# A minibinder on the helical face of an Acinetobacter monooxygenase

The binder covered a largely helical surface of an antibiotic biosynthesis monooxygenase from Acinetobacter. Separate stretches of the target chain met there, presenting a patch of nonpolar side chains among charged and polar ones.

The target sequence: MYIVIFKATIRQLDSTYTEMAQKLRDKAIDQYHCVKFEACCENDFEIALSYWNSLEDIQRWQQDAEHLVAQHLGKEKWYQHFNIEICKIERTYSSTNRL

The starting design, a 91-residue minibinder: SKQMKFLFELAGEFSEFSREYPNDPNIYEYAAALATAIALVESGLAELILDEDGNLLDIIFAPDSGRSKKEQKKITRLMKKLVRRIEEANQ

Predicted complex (target, then binder):
């Protein structure tokens, strides 16, 4: 399983951000096989995590034209800086498993 | 607004277009132009001129939009081209 880690320092968000972020999140899950999406924001710092079974699905998602539009808006308006890391999950532990 | 609804609907149609025509050489330029139009219209720094059928006729940029006349022409050209390409693809 793979995780895409998005981190950003926020410059200015607006109603456009909220609407596009929701549409893109739904599209990633519904059309690109994104398994799960989680995000949080503290002050001016945002972290978004998306979970994927394949690098091919991530690649298809990165090439989505509406996603590209949002990335350009992020560069122009929403973010001072952002960073993306694509990682392979080697191991998972959960509190539901007791030894 | 009607203008923002047009732009967001166009972004969704652009997504469908790009999946059908992934090798179109202008995909990145269309994305940049559409993103710029969204940002400027949302901020009140540009206005779309639509006809009675909802077709894009022109984009009017405010004097303080931060875009040169050359950039304004390029954005307008790319936006009109994108709309035409999507209409052609749907026929």
């Amino acid at each position: 399983m793979y995780i895409v880690i998005f981190k950003a320092t926020i410059r200015q968000l607006d109603s456009t951000y909220t609407e596009m972020a929701q549409k893109l999140r739904d599209k990633a899950i519904d059309q690109y096989h994104c398994v799960k999406f989680e995000a949080c924001c503290e002050n001016d710092f945002e972290i978004a995590l998306s979970y994927w079974n394949s690098l091919e699905d991530i690649q298809r998602w990165q090439q989505d034209a509406e996603h590209l539009v949002a990335q350009h808006l992020g560069k122009e308006k929403w973010y001072q800086h952002f960073n993306i890391e694509i990682c392979k999950i080697e191991r998972t532990y959960s509190s539901t498993n007791r030894l | 607004s009607k203008q923002m609804k047009f732009l967001f609907e166009l972004a969704g149609e652009f997504s469908e277009f790009s999946r059908e025509y992934p090798n179109d050489p202008n995909i990145y330029e269309y994305a940049a132009a559409l993103a710029t139009a969204i940002a400027l219209v949302e901020s009140g720094l540009a206005e779309l001129i639509l006809d009675e059928d909802g077709n894009l006729l022109d984009i009017i940029f405010a004097p303080d939009s931060g875009r040169s006349k050359k950039e304004q022409k390029k954005i307008t050209r790319l936006m009109k081209k994108l709309v035409r390409r999507i209409e052609e693809a749907n026929q």

All the structures and binding effects described here were computed, and none was measured.

At the start, the binder's first helix laid F8 against target T16 and M20, and F14 against target A65 and V69. Binder S15 hydrogen-bonded to target K27 and D64, and binder R19 formed a salt bridge with that same aspartate. From the second helix, binder Y28, A31, A32, L34, A35 and I38 covered target L68, V69, H72 and L73. Binder E42 and S43 reached target K77, while binder T36 and the loop residue R67 engaged target E76.

A script chose the swaps, each made in the binder on the best design so far.

## Around target M20 and its polar neighbours

Provided I38→M was present, the binder's hold on the target was predicted to tighten. Isoleucine at this second-helix position had rested on target L73. Methionine kept that contact and also reached target M20, although binder E42 lost its salt bridge to target K77. A longer, flexible, nonpolar side chain probably suited the gap between the two stretches of target. M38 was carried forward.

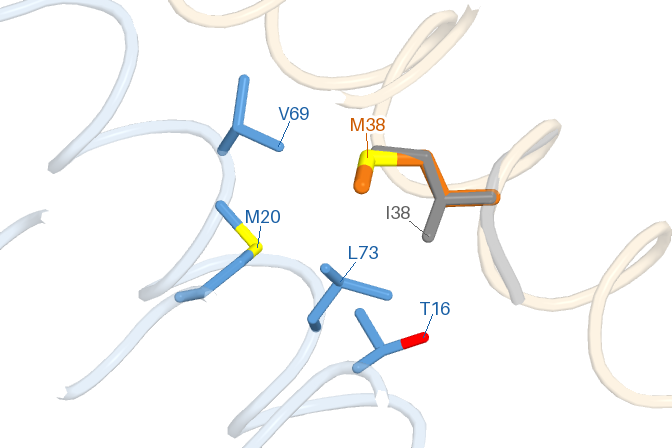
The I38→M swap, with the old side chain in gray, the new one in orange, and target T16, M20, V69 and L73 in blue. Throughout, dashed lines are the polar contacts of just the one model drawn; the text follows the consensus of the predictions, so the two can differ.

The complex with the binder bearing F8→Q was modelled as far looser than with the best design so far. The ring had lain across target T16, E19 and M20, with a backbone hydrogen bond to target K23. Glutamine made no lasting contact, and binder A11 and S15 lost their links to target E66 and D64, respectively. A flexible amide was presumably a poor substitute for a broad nonpolar face, and F8 stayed.

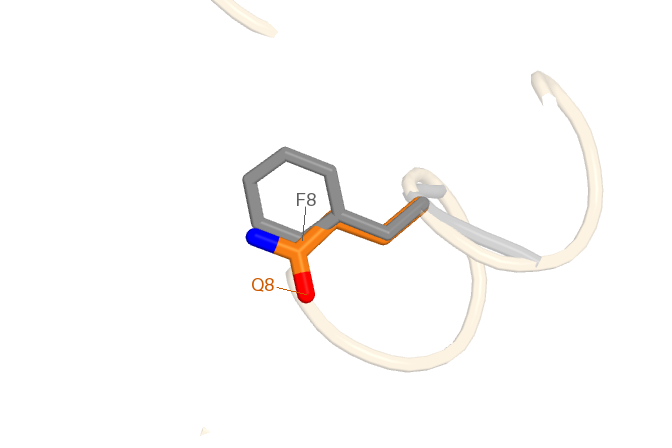
The F8→Q swap, with the old binder laid onto the new pose.

The computed effect of E42→S was much weaker binding. This second-helix glutamate had leaned on target D14, despite their shared charge, and hydrogen-bonded to target S15. Serine bonded to target K77 instead, and binder A11 came away from target E66. Reaching target D14 and S15 seemed to matter more than relieving the repulsion, so serine may simply have been too short. E42 was retained.

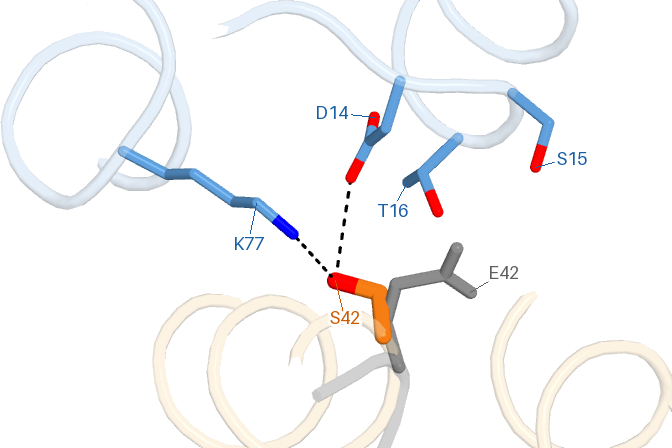
The E42→S swap beside target D14, S15, T16 and K77.

Under the G12→S variant, interaction with the target was predicted to be favoured. Glycine had only grazed target E66, and serine merely brushed target K23 and E66, so the contacts explained little. Glycine's flexibility makes it costly within a helix, and serine may have steadied the binder's first helix. This became the best design so far.

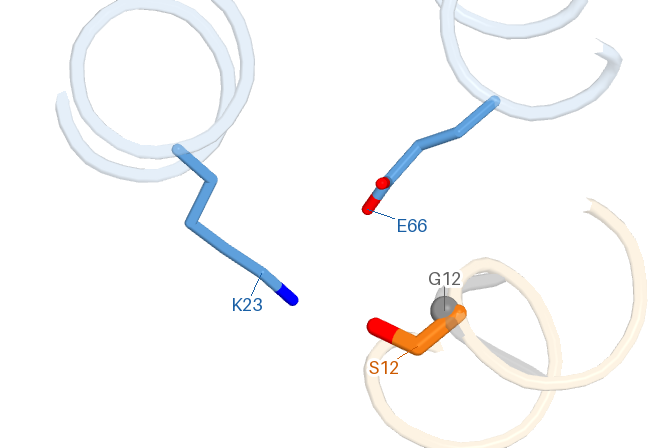
The G12→S swap near target K23 and E66.

## Facing target V69 and T16

Our model suggested that A31→T and L34→W together severely hindered recognition of the target. Binder A31 had sat on target L68 and V69, and binder L34 on that same valine. With both replaced, the binder could not be placed reliably. Tryptophan may have been too bulky, or threonine's hydroxyl unwelcome on a nonpolar surface, but the design did not separate these possibilities. Neither swap was kept.

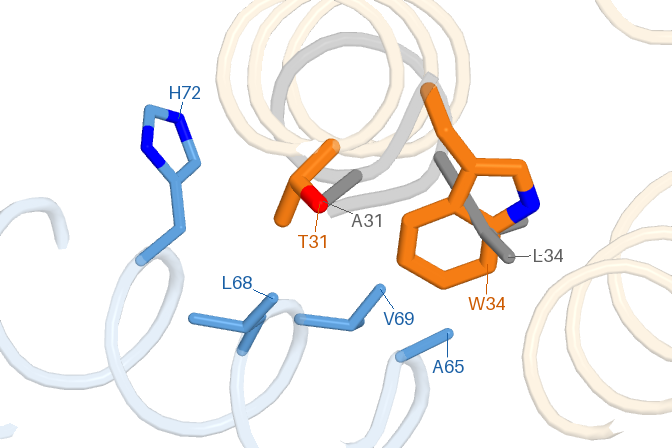
The A31→T and L34→W swaps with target A65, L68, V69 and H72.

With M4→Y present, the binder's hold was expected to loosen greatly. Methionine, early in the first helix, had only skimmed target T16. Tyrosine found no stable partner, and binder A31 lost its contact with target V69. So light an original contact hardly accounted for the drop, though the rigid ring may have shifted how the binder sat. M4 remained.

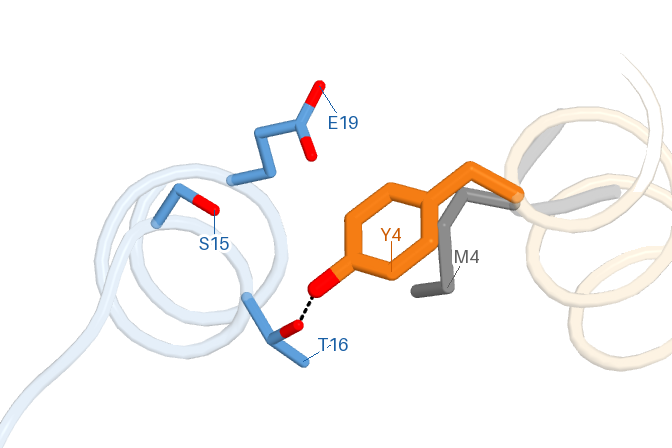
The M4→Y swap near target S15, T16 and E19.

The binder bearing F8→S formed a far looser predicted complex than the best design so far. Packing across target T16, E19 and M20 gave way to a glancing touch on target K23. Binder S12 gained a hydrogen bond to that lysine, but binder A11, R19 and E42 lost contacts with target E66, Q31 and S15, respectively. As with glutamine, removing the ring seemed to unsettle the interface well beyond its own site, and the swap was dropped.

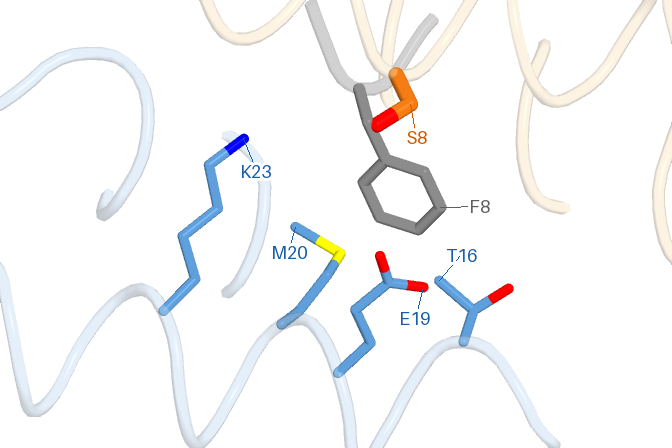
The F8→S swap with target T16, E19, M20 and K23.

The expected effect of L34→Y with A35→M was much weaker binding. Binder L34 had touched target V69, while binder A35 nestled among target V69, H72 and L73. The new design had no dependable bound arrangement. Alanine lets helices approach closely, and enlarging both side chains plausibly crowded this seam, though neither could be blamed alone. The pair was set aside.

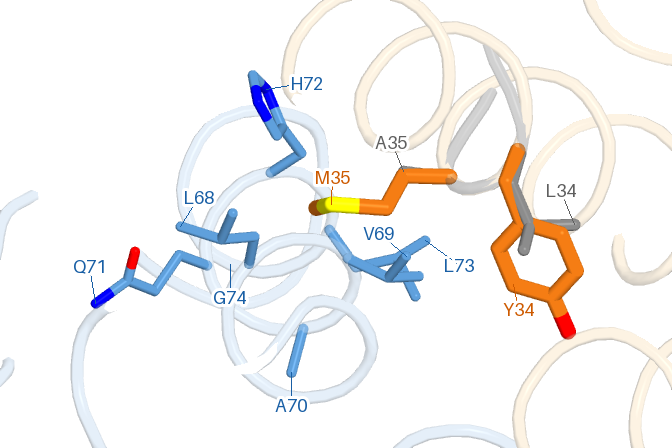
The L34→Y and A35→M variant laid onto the earlier design's pose, with target L68 through G74.

## The loop beside target E76

Under the R67→N variant, the modelled interaction was favoured. Arginine had formed a salt bridge from the binder's loop to target E76, whereas asparagine made no persistent contact, so the contacts did not explain the gain. Exposed salt bridges often contribute little, because water competes for both charges and a long side chain must give up its mobility. N67 joined M38 and S12 in the best design so far.

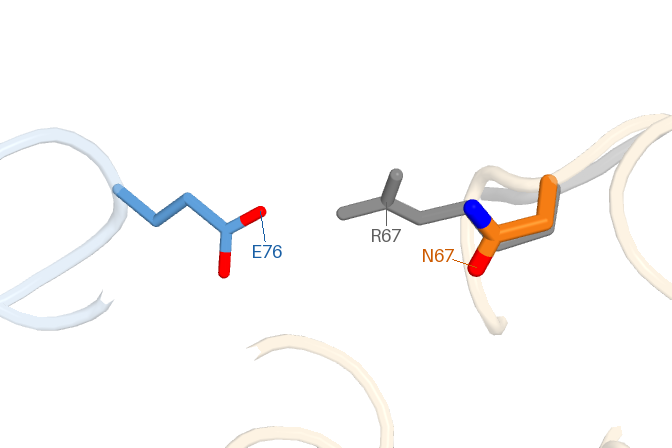
The R67→N swap beside target E76.

## Along the target helix from A65 to L73

Our model suggested that A11→G greatly hindered recognition. The alanine methyl on the first helix had pressed against target E66, which glycine scarcely reached. Binder S12 gained a hydrogen bond to target K23, but binder M38 left target M20 and binder E42 lost a hydrogen bond to target T16. Both the missing methyl and a floppier helix could have contributed. A11 stayed.

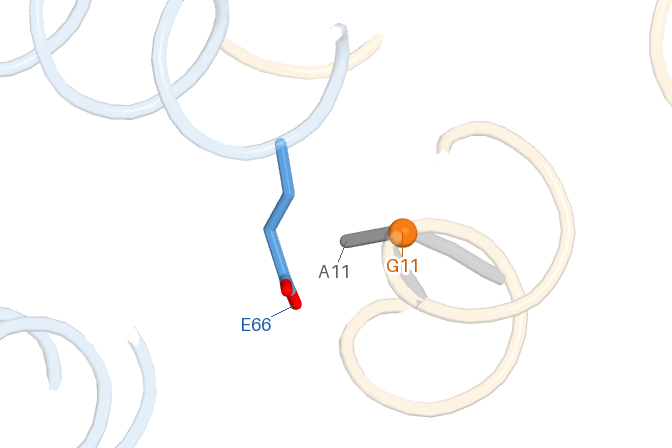
The A11→G swap beside target E66.

Once L34→K was present, the binder's hold was predicted to loosen sharply. Leucine had lain against target V69, and with lysine no convincing bound position emerged. The likely difficulty was burying a charge against a nonpolar residue that could offer nothing in place of the surrounding water. The swap was discarded.

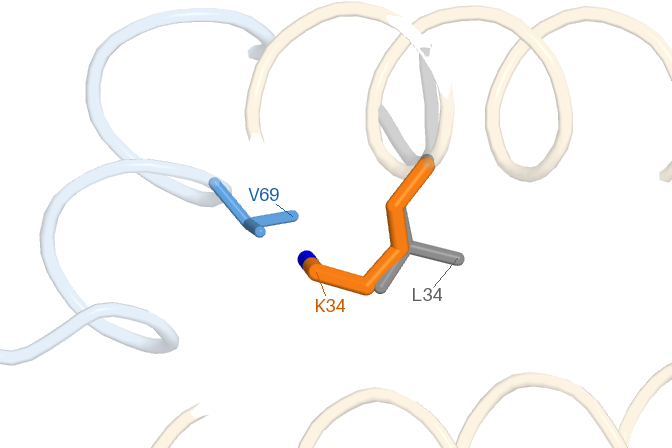
The L34→K variant laid onto the earlier design's pose, with target V69.

The complex with the binder bearing F14→R was computed to be far looser than with the best design so far. This first-helix ring had covered target A65 and V69, and arginine left the binder's placement uncertain. Those small hydrocarbon side chains cannot hydrogen-bond to a guanidinium group, so charge again appeared ill-suited to the patch. F14 was kept.

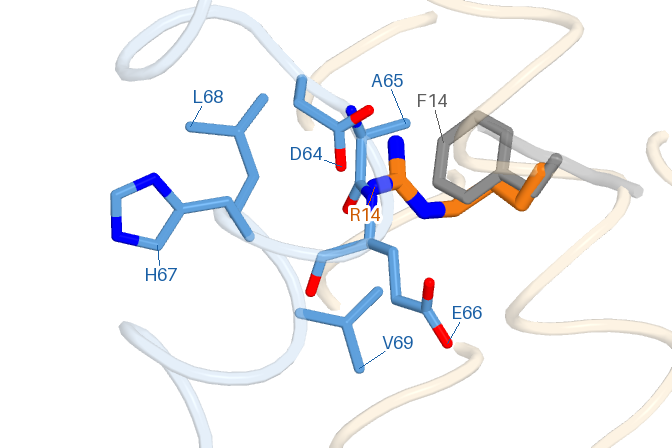
The F14→R variant laid onto the earlier design's pose, with target D64 through V69.

The predicted effect of A11→N was much weaker binding. Where alanine had fitted against target E66, asparagine gave no trustworthy complex to inspect. It is larger, more polar and less comfortable in a helix, and any of these could have mattered. The best design so far was unchanged.

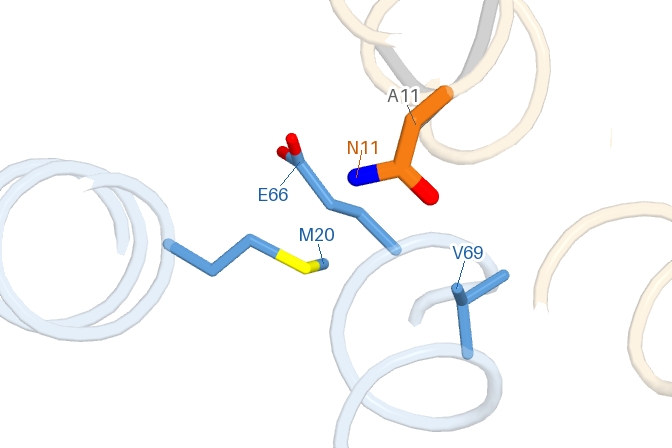
The A11→N variant laid onto the earlier design's pose, with target M20, E66 and V69.

Under the A11→Q variant, interaction was expected to be strongly disfavoured. The methyl against target E66 was replaced by a longer amide, and again the binder found no settled position. Glutamine suits helices well, so helix stability alone was an unlikely explanation. Taken with glycine and asparagine, this suggested a space that needed a methyl and tolerated little more. Alanine remained.

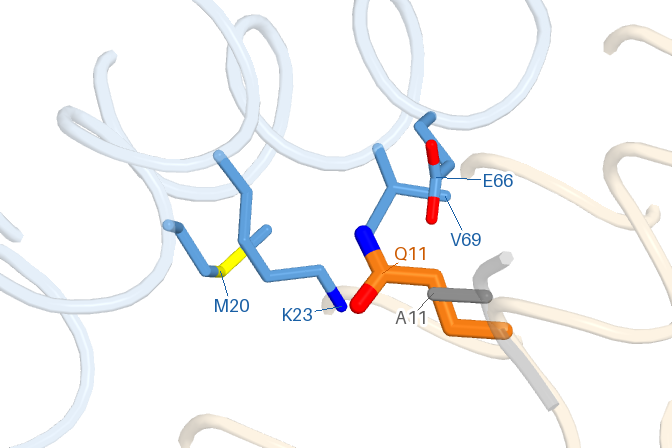
The A11→Q swap with target M20, K23, E66 and V69.

Our model suggested that A35→N badly hindered recognition. Alanine had been tucked among target V69, H72 and L73, and the asparagine design could not be positioned with confidence. An amide there probably lacked both room and hydrogen-bonding partners. This fitted the earlier design containing M35, and A35 was retained.

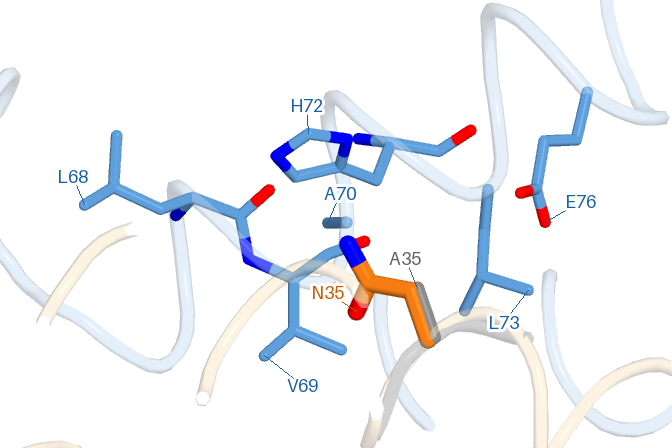
The A35→N variant laid onto the earlier design's pose, with target L68, V69, A70, H72, L73 and E76.

Provided A31→V and L34→V were both present, the predicted hold tightened. In the best design so far, binder A31 had rested only on target L68. Valine reached target V69 as well, while binder V34 preserved leucine's contact with that residue. Binder A35 lost target V69, and binder T36 lost its hydrogen bond to target E76.

The two positions lay about a helical turn apart, so growing one while trimming the other may have spread the nonpolar bulk more comfortably. Neither swap was tried alone, and both were carried forward.

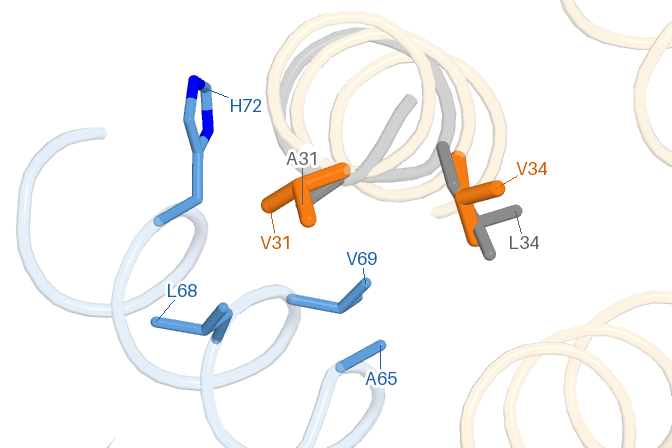
The A31→V and L34→V swaps with target A65, L68, V69 and H72.

## The polar rim and the binder's third helix

The complex with the binder bearing T36→S was modelled as about as tight as with the best design so far. Threonine by then only brushed target H72, and serine made no regular contact. The methyl that distinguishes them apparently contributed little in this design. T36 stayed.

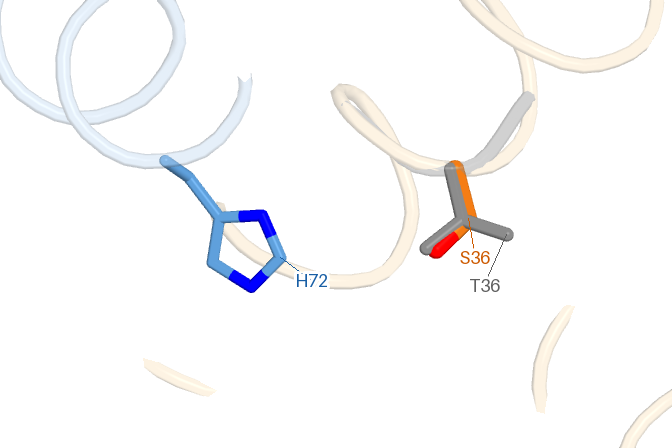
The T36→S swap beside target H72.

The computed effect of K74→R was binding neither appreciably stronger nor weaker. This position lay on the binder's third helix, where neither side chain engaged the target consistently. Exchanging one positive residue for another there presumably left the interface much as it was, and the swap was not adopted.

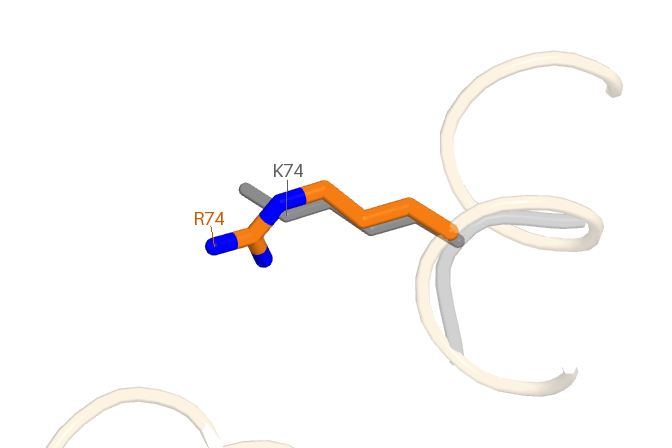
The K74→R swap, with no target residue near enough to be drawn.

Under the variant combining R19→E and E42→N, interaction was predicted to be disfavoured. Binder R19, although close to the positive target K27, had hydrogen-bonded to target Q31 and Y32 and paired with target D64. Glutamate kept only the bond to the tyrosine and placed a negative charge beside the aspartate.

Binder N42 kept glutamate's hydrogen bonds to target S15 and T16 and replaced its like-charge contact with target D14 by a hydrogen bond. Binder A11 also lost its packing against target E66. The charge reversal looked the likelier cause, but the swaps were not tested separately, and neither was kept.

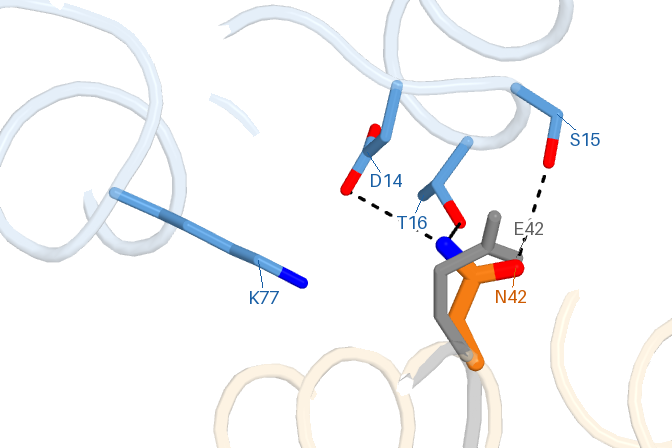
The E42→N swap with target D14, S15, T16 and K77.

## The interface as a whole

The best design overall carried G12→S, A31→V, L34→V, I38→M and R67→N. It was predicted to bind far better than the starting design, and its interface was modelled with confidence.

Its sequence: SKQMKFLFELASEFSEFSREYPNDPNIYEYVAAVATAMALVESGLAELILDEDGNLLDIIFAPDSGNSKKEQKKITRLMKKLVRRIEEANQ

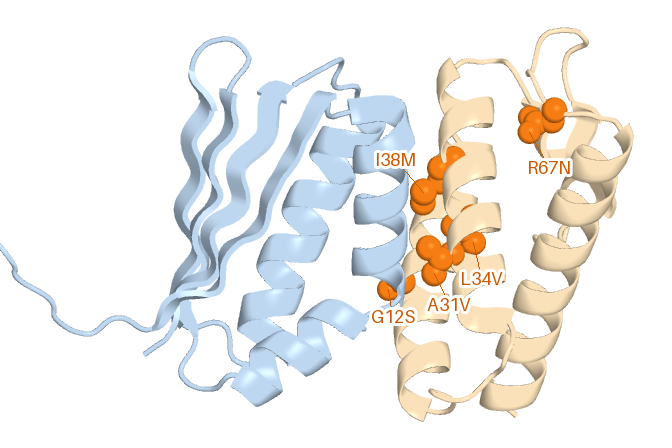
The final complex, with the target in pale blue, the binder in pale orange, and side chains that differ from the start as orange spheres.

The predictions favoured a nonpolar centre with closely matched side-chain sizes. Binder F8 supplied a broad ring over target T16, E19 and M20, and binder F14 another over target A65 and V69. A long, flexible binder M38 spanned target M20 and L73, while valines at binder positions 31 and 34, taken as a pair, suited target L68 and V69. Alanine was preferred to everything tried at binder positions 11 and 35.

At the rim, the favoured designs kept a positive binder R19 facing target D64, hydrogen-bonding serines at binder positions 15 and 43, and a polar residue at binder position 42 long enough to reach target D14 through T16. Serine was preferred to glycine at binder position 12, and the loop's salt bridge to target E76 was dispensable.

The predictions argued against replacing either interface phenylalanine with a polar residue, putting charge or much added bulk against target V69, and placing glycine at binder position 11 or tyrosine at binder position 4. More tentatively, they also argued against a negative charge beside target D64.